Mutating a nanobody against the GIY-YIG domain of UvrC

Our target was the GIY-YIG domain of UvrABC system protein C from Synechococcus sp.: AEPGCYLMRDGDDRILYVGKSKTLRSRVRSYFRSRHDLSPRIRLMTRQVCEIEFIVTDSEAEALALESNLIKNHQPHFNV

Our starting binder was a nanobody of 122 residues: DVQLVESGGGLVQAGGSLRLSCAASGFTISNYYMYWGRQAPGKGREWVSGISQVLDFIAYASSVKGRFTISRDNAKNTLYLQMNNLKPEDTALYYCARRKEPGSSSRGNFYWGQGTQVTVSS

Co-folded model of the target and the binder:
Amino acid sequence: AEPGCYLMRDGDDRILYVGKSKTLRSRVRSYFRSRHDLSPRIRLMTRQVCEIEFIVTDSEAEALALESNLIKNHQPHFNV
Amino acid sequence: DVQLVESGGGLVQAGGSLRLSCAASGFTISNYYMYWGRQAPGKGREWVSGISQVLDFIAYASSVKGRFTISRDNAKNTLYLQMNNLKPEDTALYYCARRKEPGSSSRGNFYWGQGTQVTVSS
Repeated sequence: AEPGCYLMRDGDDRILYVGKSKTLRSRVRSYFRSRHDLSPRIRLMTRQVCEIEFIVTDSEAEALALESNLIKNHQPHFNV
Repeated sequence: DVQLVESGGGLVQAGGSLRLSCAASGFTISNYYMYWGRQAPGKGREWVSGISQVLDFIAYASSVKGRFTISRDNAKNTLYLQMNNLKPEDTALYYCARRKEPGSSSRGNFYWGQGTQVTVSS
């Protein structure tokens, strides 16, 4: 339960989505609890996920900055 | 520093089982997404299975789902791959791996072990 970012990748090592959270483990578990709770777009994403990487940061401010940089650098398909 | 040492490979007949081990040193495996890959002769590396820092997420390539089981023993800092119902197409050099740099997108940004050979005869 530490602040940071999570990266979801498919089987070809492509980054599908980047997010941040104060509570990384809890946030990531929520994507996989019940498909009835997820939008069609998110369900399409979660079916492709083969890897979820966590990057713990020292603070929420660092997590926000890291998330922004990862989104800019990778342009993940499922980020807006 | 970071070292990954695979073991447990060998020659086995189709339908058989093997258990691979990956002893990690220089880092704590529970802090990283860990996975197994394999490389058949003349082919590129193929992702096989992975296990996240969060024990709720384990994933498998479709070609091995239902037959292979990834696990880890945090006290021994060791990753495992139980391979059941082996097929000749599973013949490959099997590697465990970890990303070198968090958040990288490059396929070449991994620590890999030397690998352990699995050969499945018909």

Let's look at the site, numbering each chain sequentially, without an antibody scheme. The nanobody lay along a target strand running from C50 to I55. In CDR1, its Y33 hydrogen-bonded to the backbone of target C50. In CDR2, its F57 rested on target F32 and V49 through I52, while its D56 paired with target R29. In CDR3, its R99 formed salt bridges with target D13, E51 and E53, and its G103 backbone hydrogen-bonded to target E53 and H74.

All structures and outcomes here were predicted, not measured, so real binding may differ. Each trial was made from, and compared with, the best design so far, which we'll call the template.

1. Y33→F with F57→V was disfavored by the calculation. Phenylalanine lacked the hydroxyl that Y33 could offer the target's C50 backbone, and valine was much smaller than the ring that had lain against target F32 and V49. The variant could not be placed reliably on the target, so either explanation is an inference.

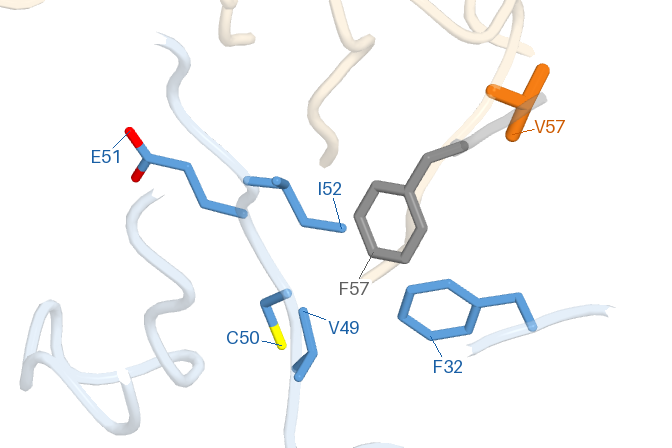
F57→V overlaid on the template's pose, with the old side chain gray, the new one orange, and target F32, V49, C50, E51 and I52 blue. Dashes in these pictures mark polar contacts in a single prediction; some don't hold up in repeat predictions, and the text doesn't count them.

2. D56→W with R99→K was expected to give a weaker binder. Tryptophan removed the charge that had paired with target R29. Lysine stayed positive, but may have spanned target D13, E51 and E53 less well than arginine's broad guanidinium group. No dependable complex emerged to confirm either idea.

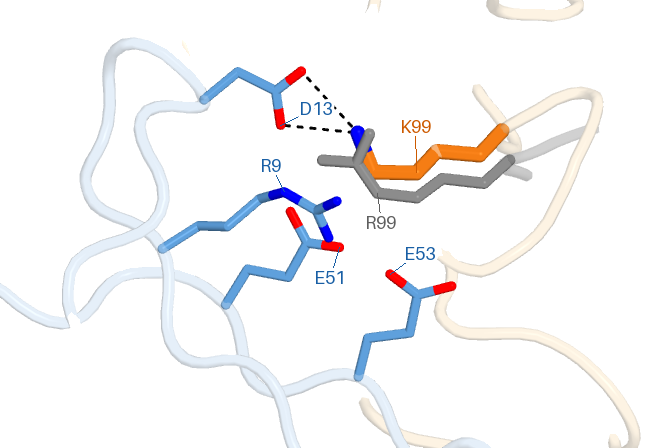
R99→K beside target R9, D13, E51 and E53.

3. With R99→G and S104→P, both in CDR3, the modelled interface deteriorated. Glycine left no side chain for the target's acidic cluster, and proline constrained the backbone where S104 had hydrogen-bonded to target R9. Either could have reshaped the loop, though the binder's placement was too uncertain to tell.

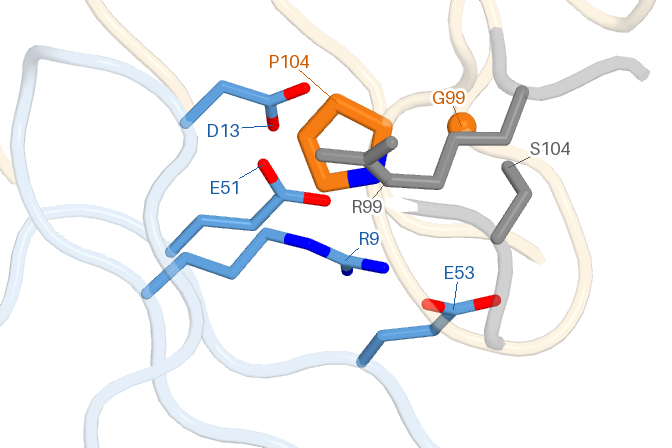
R99→G and S104→P laid onto the template's pose, near target R9, D13, E51 and E53.

4. R99→M with S104→F was predicted to be harmful, and gave no convincing binding mode. Methionine kept much of arginine's length and removed a positive charge from beside target R9, but it could form no salt bridges. That may have been a poor exchange, or the new ring at binder position 104 may have been the trouble.

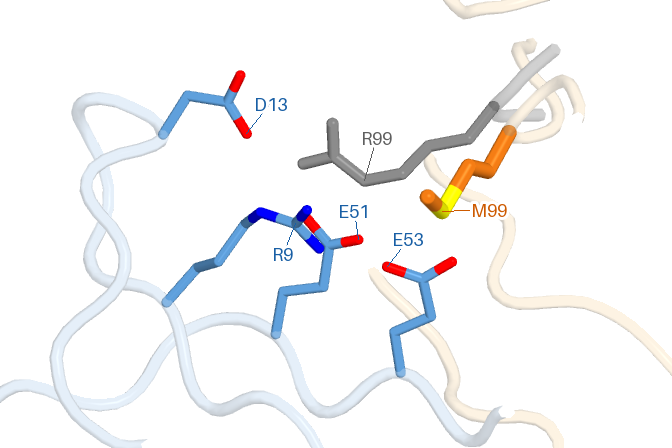
R99→M on the template's pose, among target R9, D13, E51 and E53.

5. The calculation disfavored F57→L with R99→K. Leucine was still hydrophobic and lysine still positive, yet the docking became uncertain. Notice that both mutations gave up a flat group, so shape may have mattered against target F32, at the acidic cluster, or in both places.

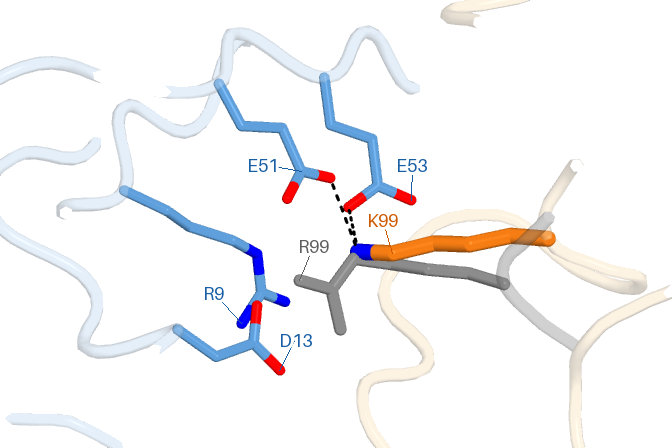
R99→K with target R9, D13, E51 and E53 around it.

6. R99→W with G103→I was expected to weaken binding. Tryptophan brought an uncharged ring to a position that had served the target's carboxylates. Isoleucine added bulk and reduced flexibility where the binder's backbone had met target E53 and H74. Their new contacts could not be established.

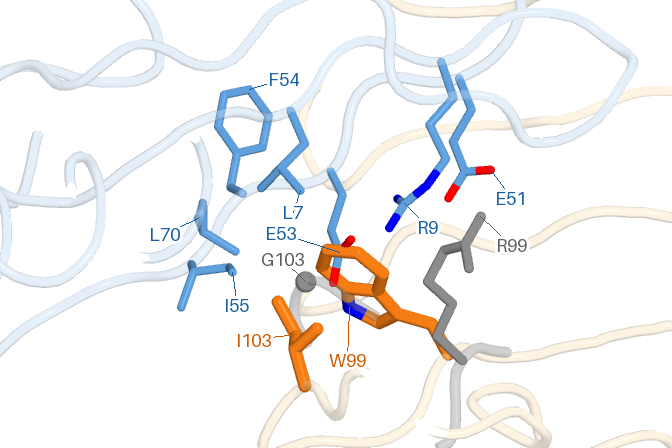
G103→I and R99→W superimposed on the template's pose, with target L7, R9, E51, E53 and L70.

7. Y33→H, A59→S, G103→I and R107→I were together predicted to be harmful. In the template, binder Y33 and A59 had touched target C50, G103 had bonded to target E53 and H74, and R107 had leaned on target D13. With all three CDRs altered and no trustworthy complex, we can't single out a cause.

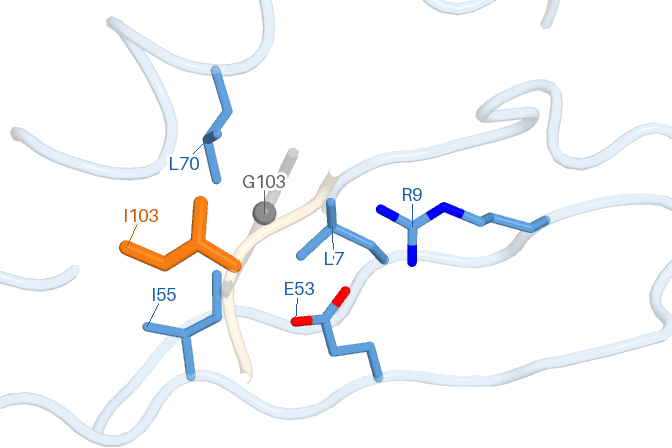
G103→I near target L7, R9, E53, I55 and L70.

8. With Q53→G, D56→L, F57→D and S105→R, the modelled interface deteriorated, leaving no well-defined arrangement. CDR2 gave up the side chain that had touched target F54 and the charge that had paired with target R29. Aspartate was probably also a poor partner for hydrophobic target F32 and V49. In CDR3, S105 had only grazed the target.

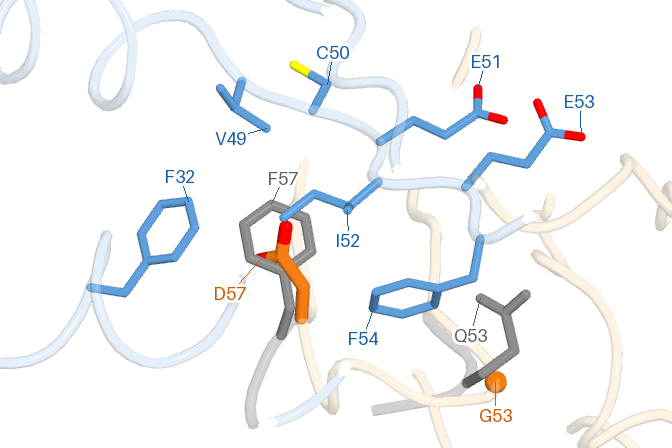
F57→D and Q53→G laid onto the template's pose, with target F32 and V49 through F54.

9. Q53→S, E101→G, G103→V and F110→K were expected to make a weaker binder. Serine shortened the side chain beside target F54, while the mutations at 101 and 103 shifted a flexible glycine within CDR3. Binder E101 and F110 had only brushed target E53 and D13, respectively. The docking was unreliable, so the contacts don't settle the cause.

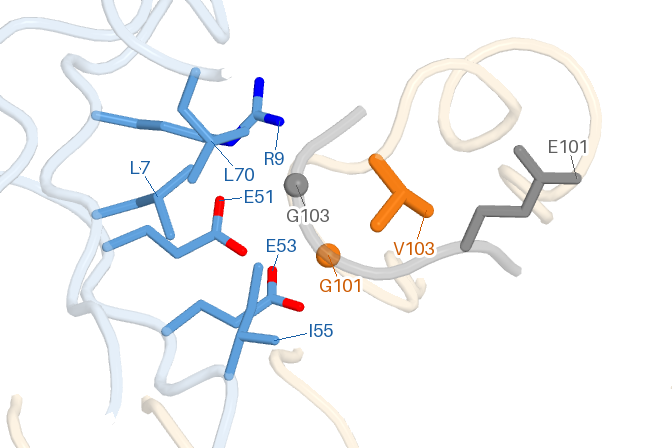
G103→V and E101→G with target L7, R9, E51, E53, I55 and L70.

10. V54→E with F110→Y was predicted to be harmless, but no advance. Binder E54 still touched target R25 but lost valine's packing on target R29 and F54. Meanwhile, binder L55 picked up target F54, and Y110 hydrogen-bonded to target D13. Gains and losses may have cancelled, and the starting design remained the template.

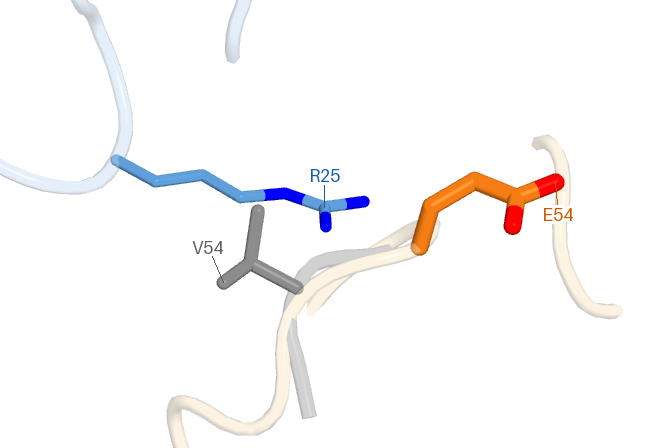
V54→E beside target R25, with the old binder laid onto the new pose.

11. S52→G with G103→I was disfavored by the calculation, which found no clear placement for the binder. S52 in CDR2 had made only glancing contact with target I52, so little direct contact was at stake there. Glycine may have loosened that loop, or isoleucine may have fitted CDR3 poorly.

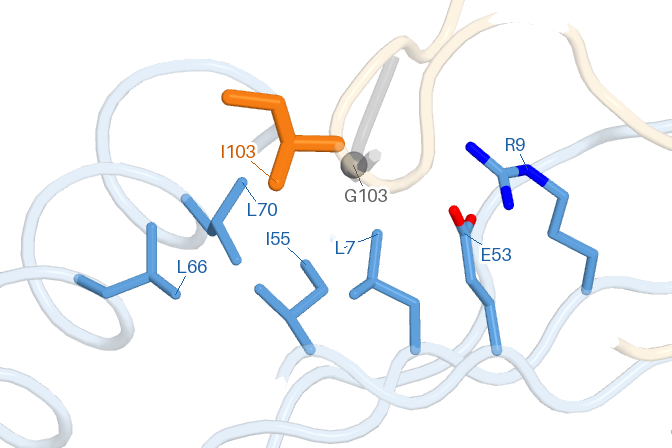
G103→I among target L7, R9, E53, I55, L66 and L70.

12. With G103→F and R107→H, the modelled interface held about level. F103 kept the backbone hydrogen bonds to target E53 and H74 and lay against a largely hydrophobic patch that included target L7, I55 and L70. H107 made a backbone hydrogen bond to target D13. So there was room for a side chain at 103, but binder R99 lost its salt bridge to target E53, perhaps offsetting the gain. Neither mutation was kept.

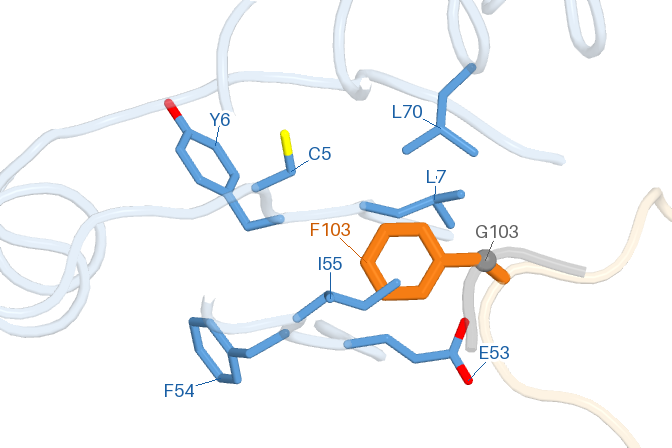
G103→F against target C5, Y6, L7, E53, F54, I55 and L70.

13. P102→H with G103→N was predicted to be harmful. Proline had rested on target I55, and proline followed by glycine often supports a tight turn. The polar replacements may have disturbed that shape or suited the hydrophobic patch poorly, but the complex was too uncertain to say.

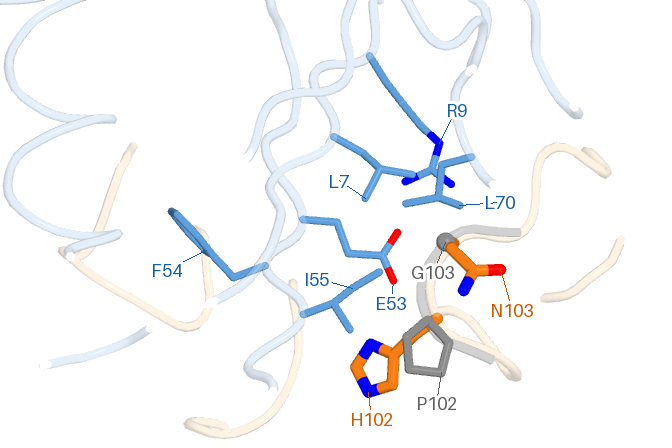
G103→N and P102→H near target L7, R9, E53, F54, I55 and L70.

14. F57→L with G103→I was expected to yield a weaker binder, again without a credible docking. It removed the ring beside target F32 and added bulk near target E53 and H74. Both mutations had appeared in disfavored variants before, but never alone, so their effects remained entangled.

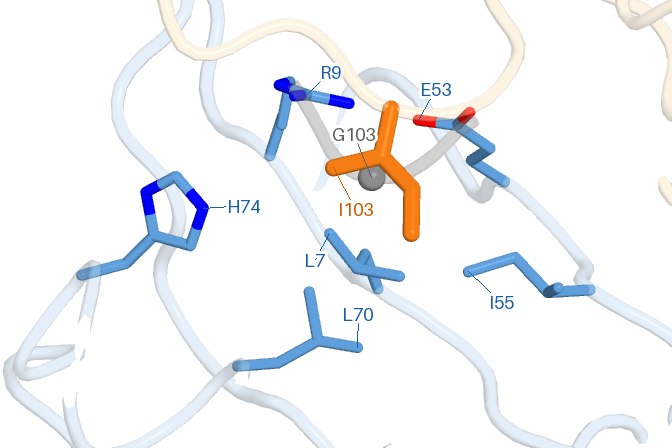
G103→I with target L7, R9, E53, I55, L70 and H74.

15. With Y33→N and G103→V, the modelled interface improved greatly, and this became the template. Where tyrosine had bonded to the target's C50 backbone, the shorter asparagine hydrogen-bonded to target E51 and the I52 backbone, a job suited to an amide that can both donate and accept. V103 exchanged glycine's backbone hydrogen bonds for packing on target L70 and H74. Elsewhere, binder Y35 gained a hydrogen bond and packing with target E51, and framework W47 reached target G11. Binder Q53 lost its packing on target F54, V54 its packing on target R25, and D56 its salt bridge to target R29. Remember that V103 had also appeared in trial 9, so the gain may have come from N33 or from the combination.

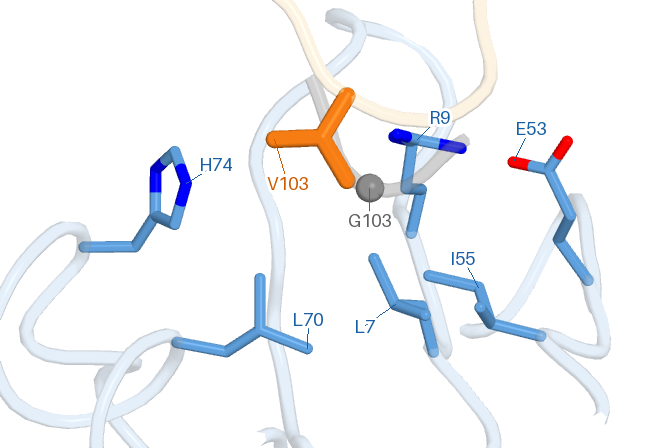
G103→V beside target L7, R9, E53, I55, L70 and H74.

16. Y32→S, L55→I, F57→Y and F110→R were favored by the calculation, and all entered the template. Y57 preserved the ring's packing on target F32, V49, C50 and I52 and added a hydrogen bond to the V49 backbone. R110 still lay against target D13, now with a salt bridge as well. Binder I55 covered target R25, V28 and R29 as leucine had, and binder position 32 made no lasting contact before or after. The new polar bonds plausibly outweighed the contacts lost between binder Y35 and target E51 and between binder V54 and target E53.

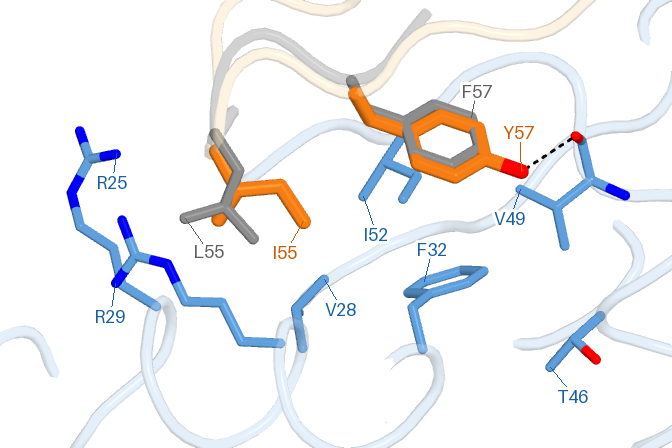
F57→Y and L55→I with target R25, V28, R29, F32, T46, V49 and I52.

17. Q53→W with V54→Q was predicted to be helpful, and both were kept. Binder Q53 had only skimmed target R25, and tryptophan found no consistent partner. Binder Q54 retained valine's packing on target F54 but not on target I52. The contacts don't explain this gain.

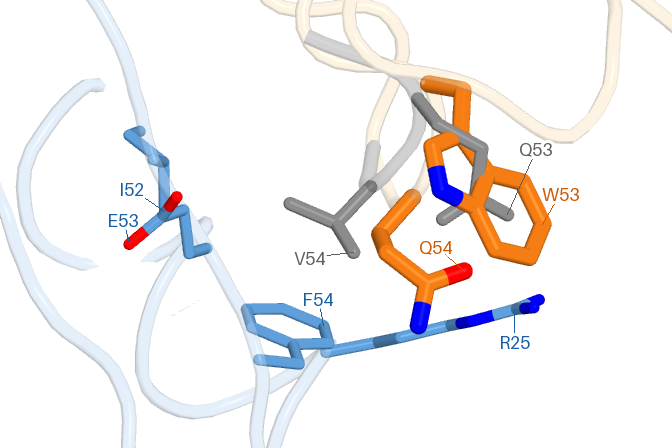
V54→Q and Q53→W near target R25, I52, E53 and F54.

The design from trial 17 was the best overall, with a confidently modelled interface, and was expected to be a far stronger binder than the start. It carried Y32→S, Y33→N, Q53→W, V54→Q, L55→I, F57→Y, G103→V and F110→R.

Its sequence was: DVQLVESGGGLVQAGGSLRLSCAASGFTISNSNMYWGRQAPGKGREWVSGISWQIDYIAYASSVKGRFTISRDNAKNTLYLQMNNLKPEDTALYYCARRKEPVSSSRGNRYWGQGTQVTVSS

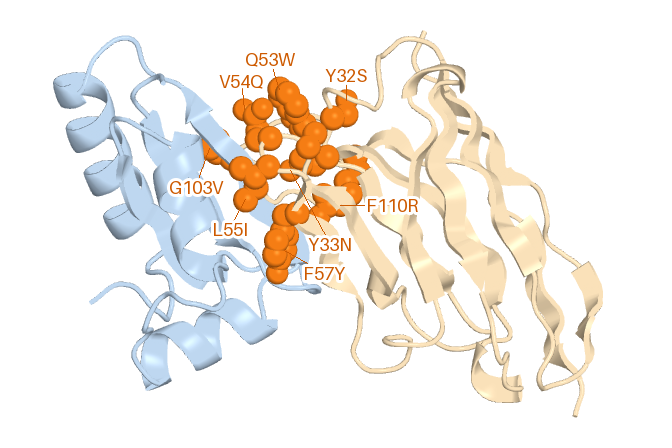
The whole final complex, with the target pale blue, the binder pale orange and the side chains that differ from the start as orange spheres.

So what did this target want from a binder? Along the target strand, the predictions favored hydrogen bonding: a short amide at binder position 33 for target E51 and the I52 backbone, supported by binder S52. They favored an aromatic ring at binder position 57 against target F32, with tyrosine also reaching the V49 backbone. Around these, binder I55 covered the target helix at R25, V28 and R29, and binder W47 and A59 covered target C50.

In CDR3, they favored arginine at 99 for target D13 and E51, arginine at 110 for target D13, and valine at 103, in company with N33, against target I55 and L70. They disfavored every variant that replaced binder R99, removed the ring at 57 or put isoleucine at 103, and the extra packing of F103 came with no net gain. Since no mutation was tried alone, take these as the predicted preferences of combinations.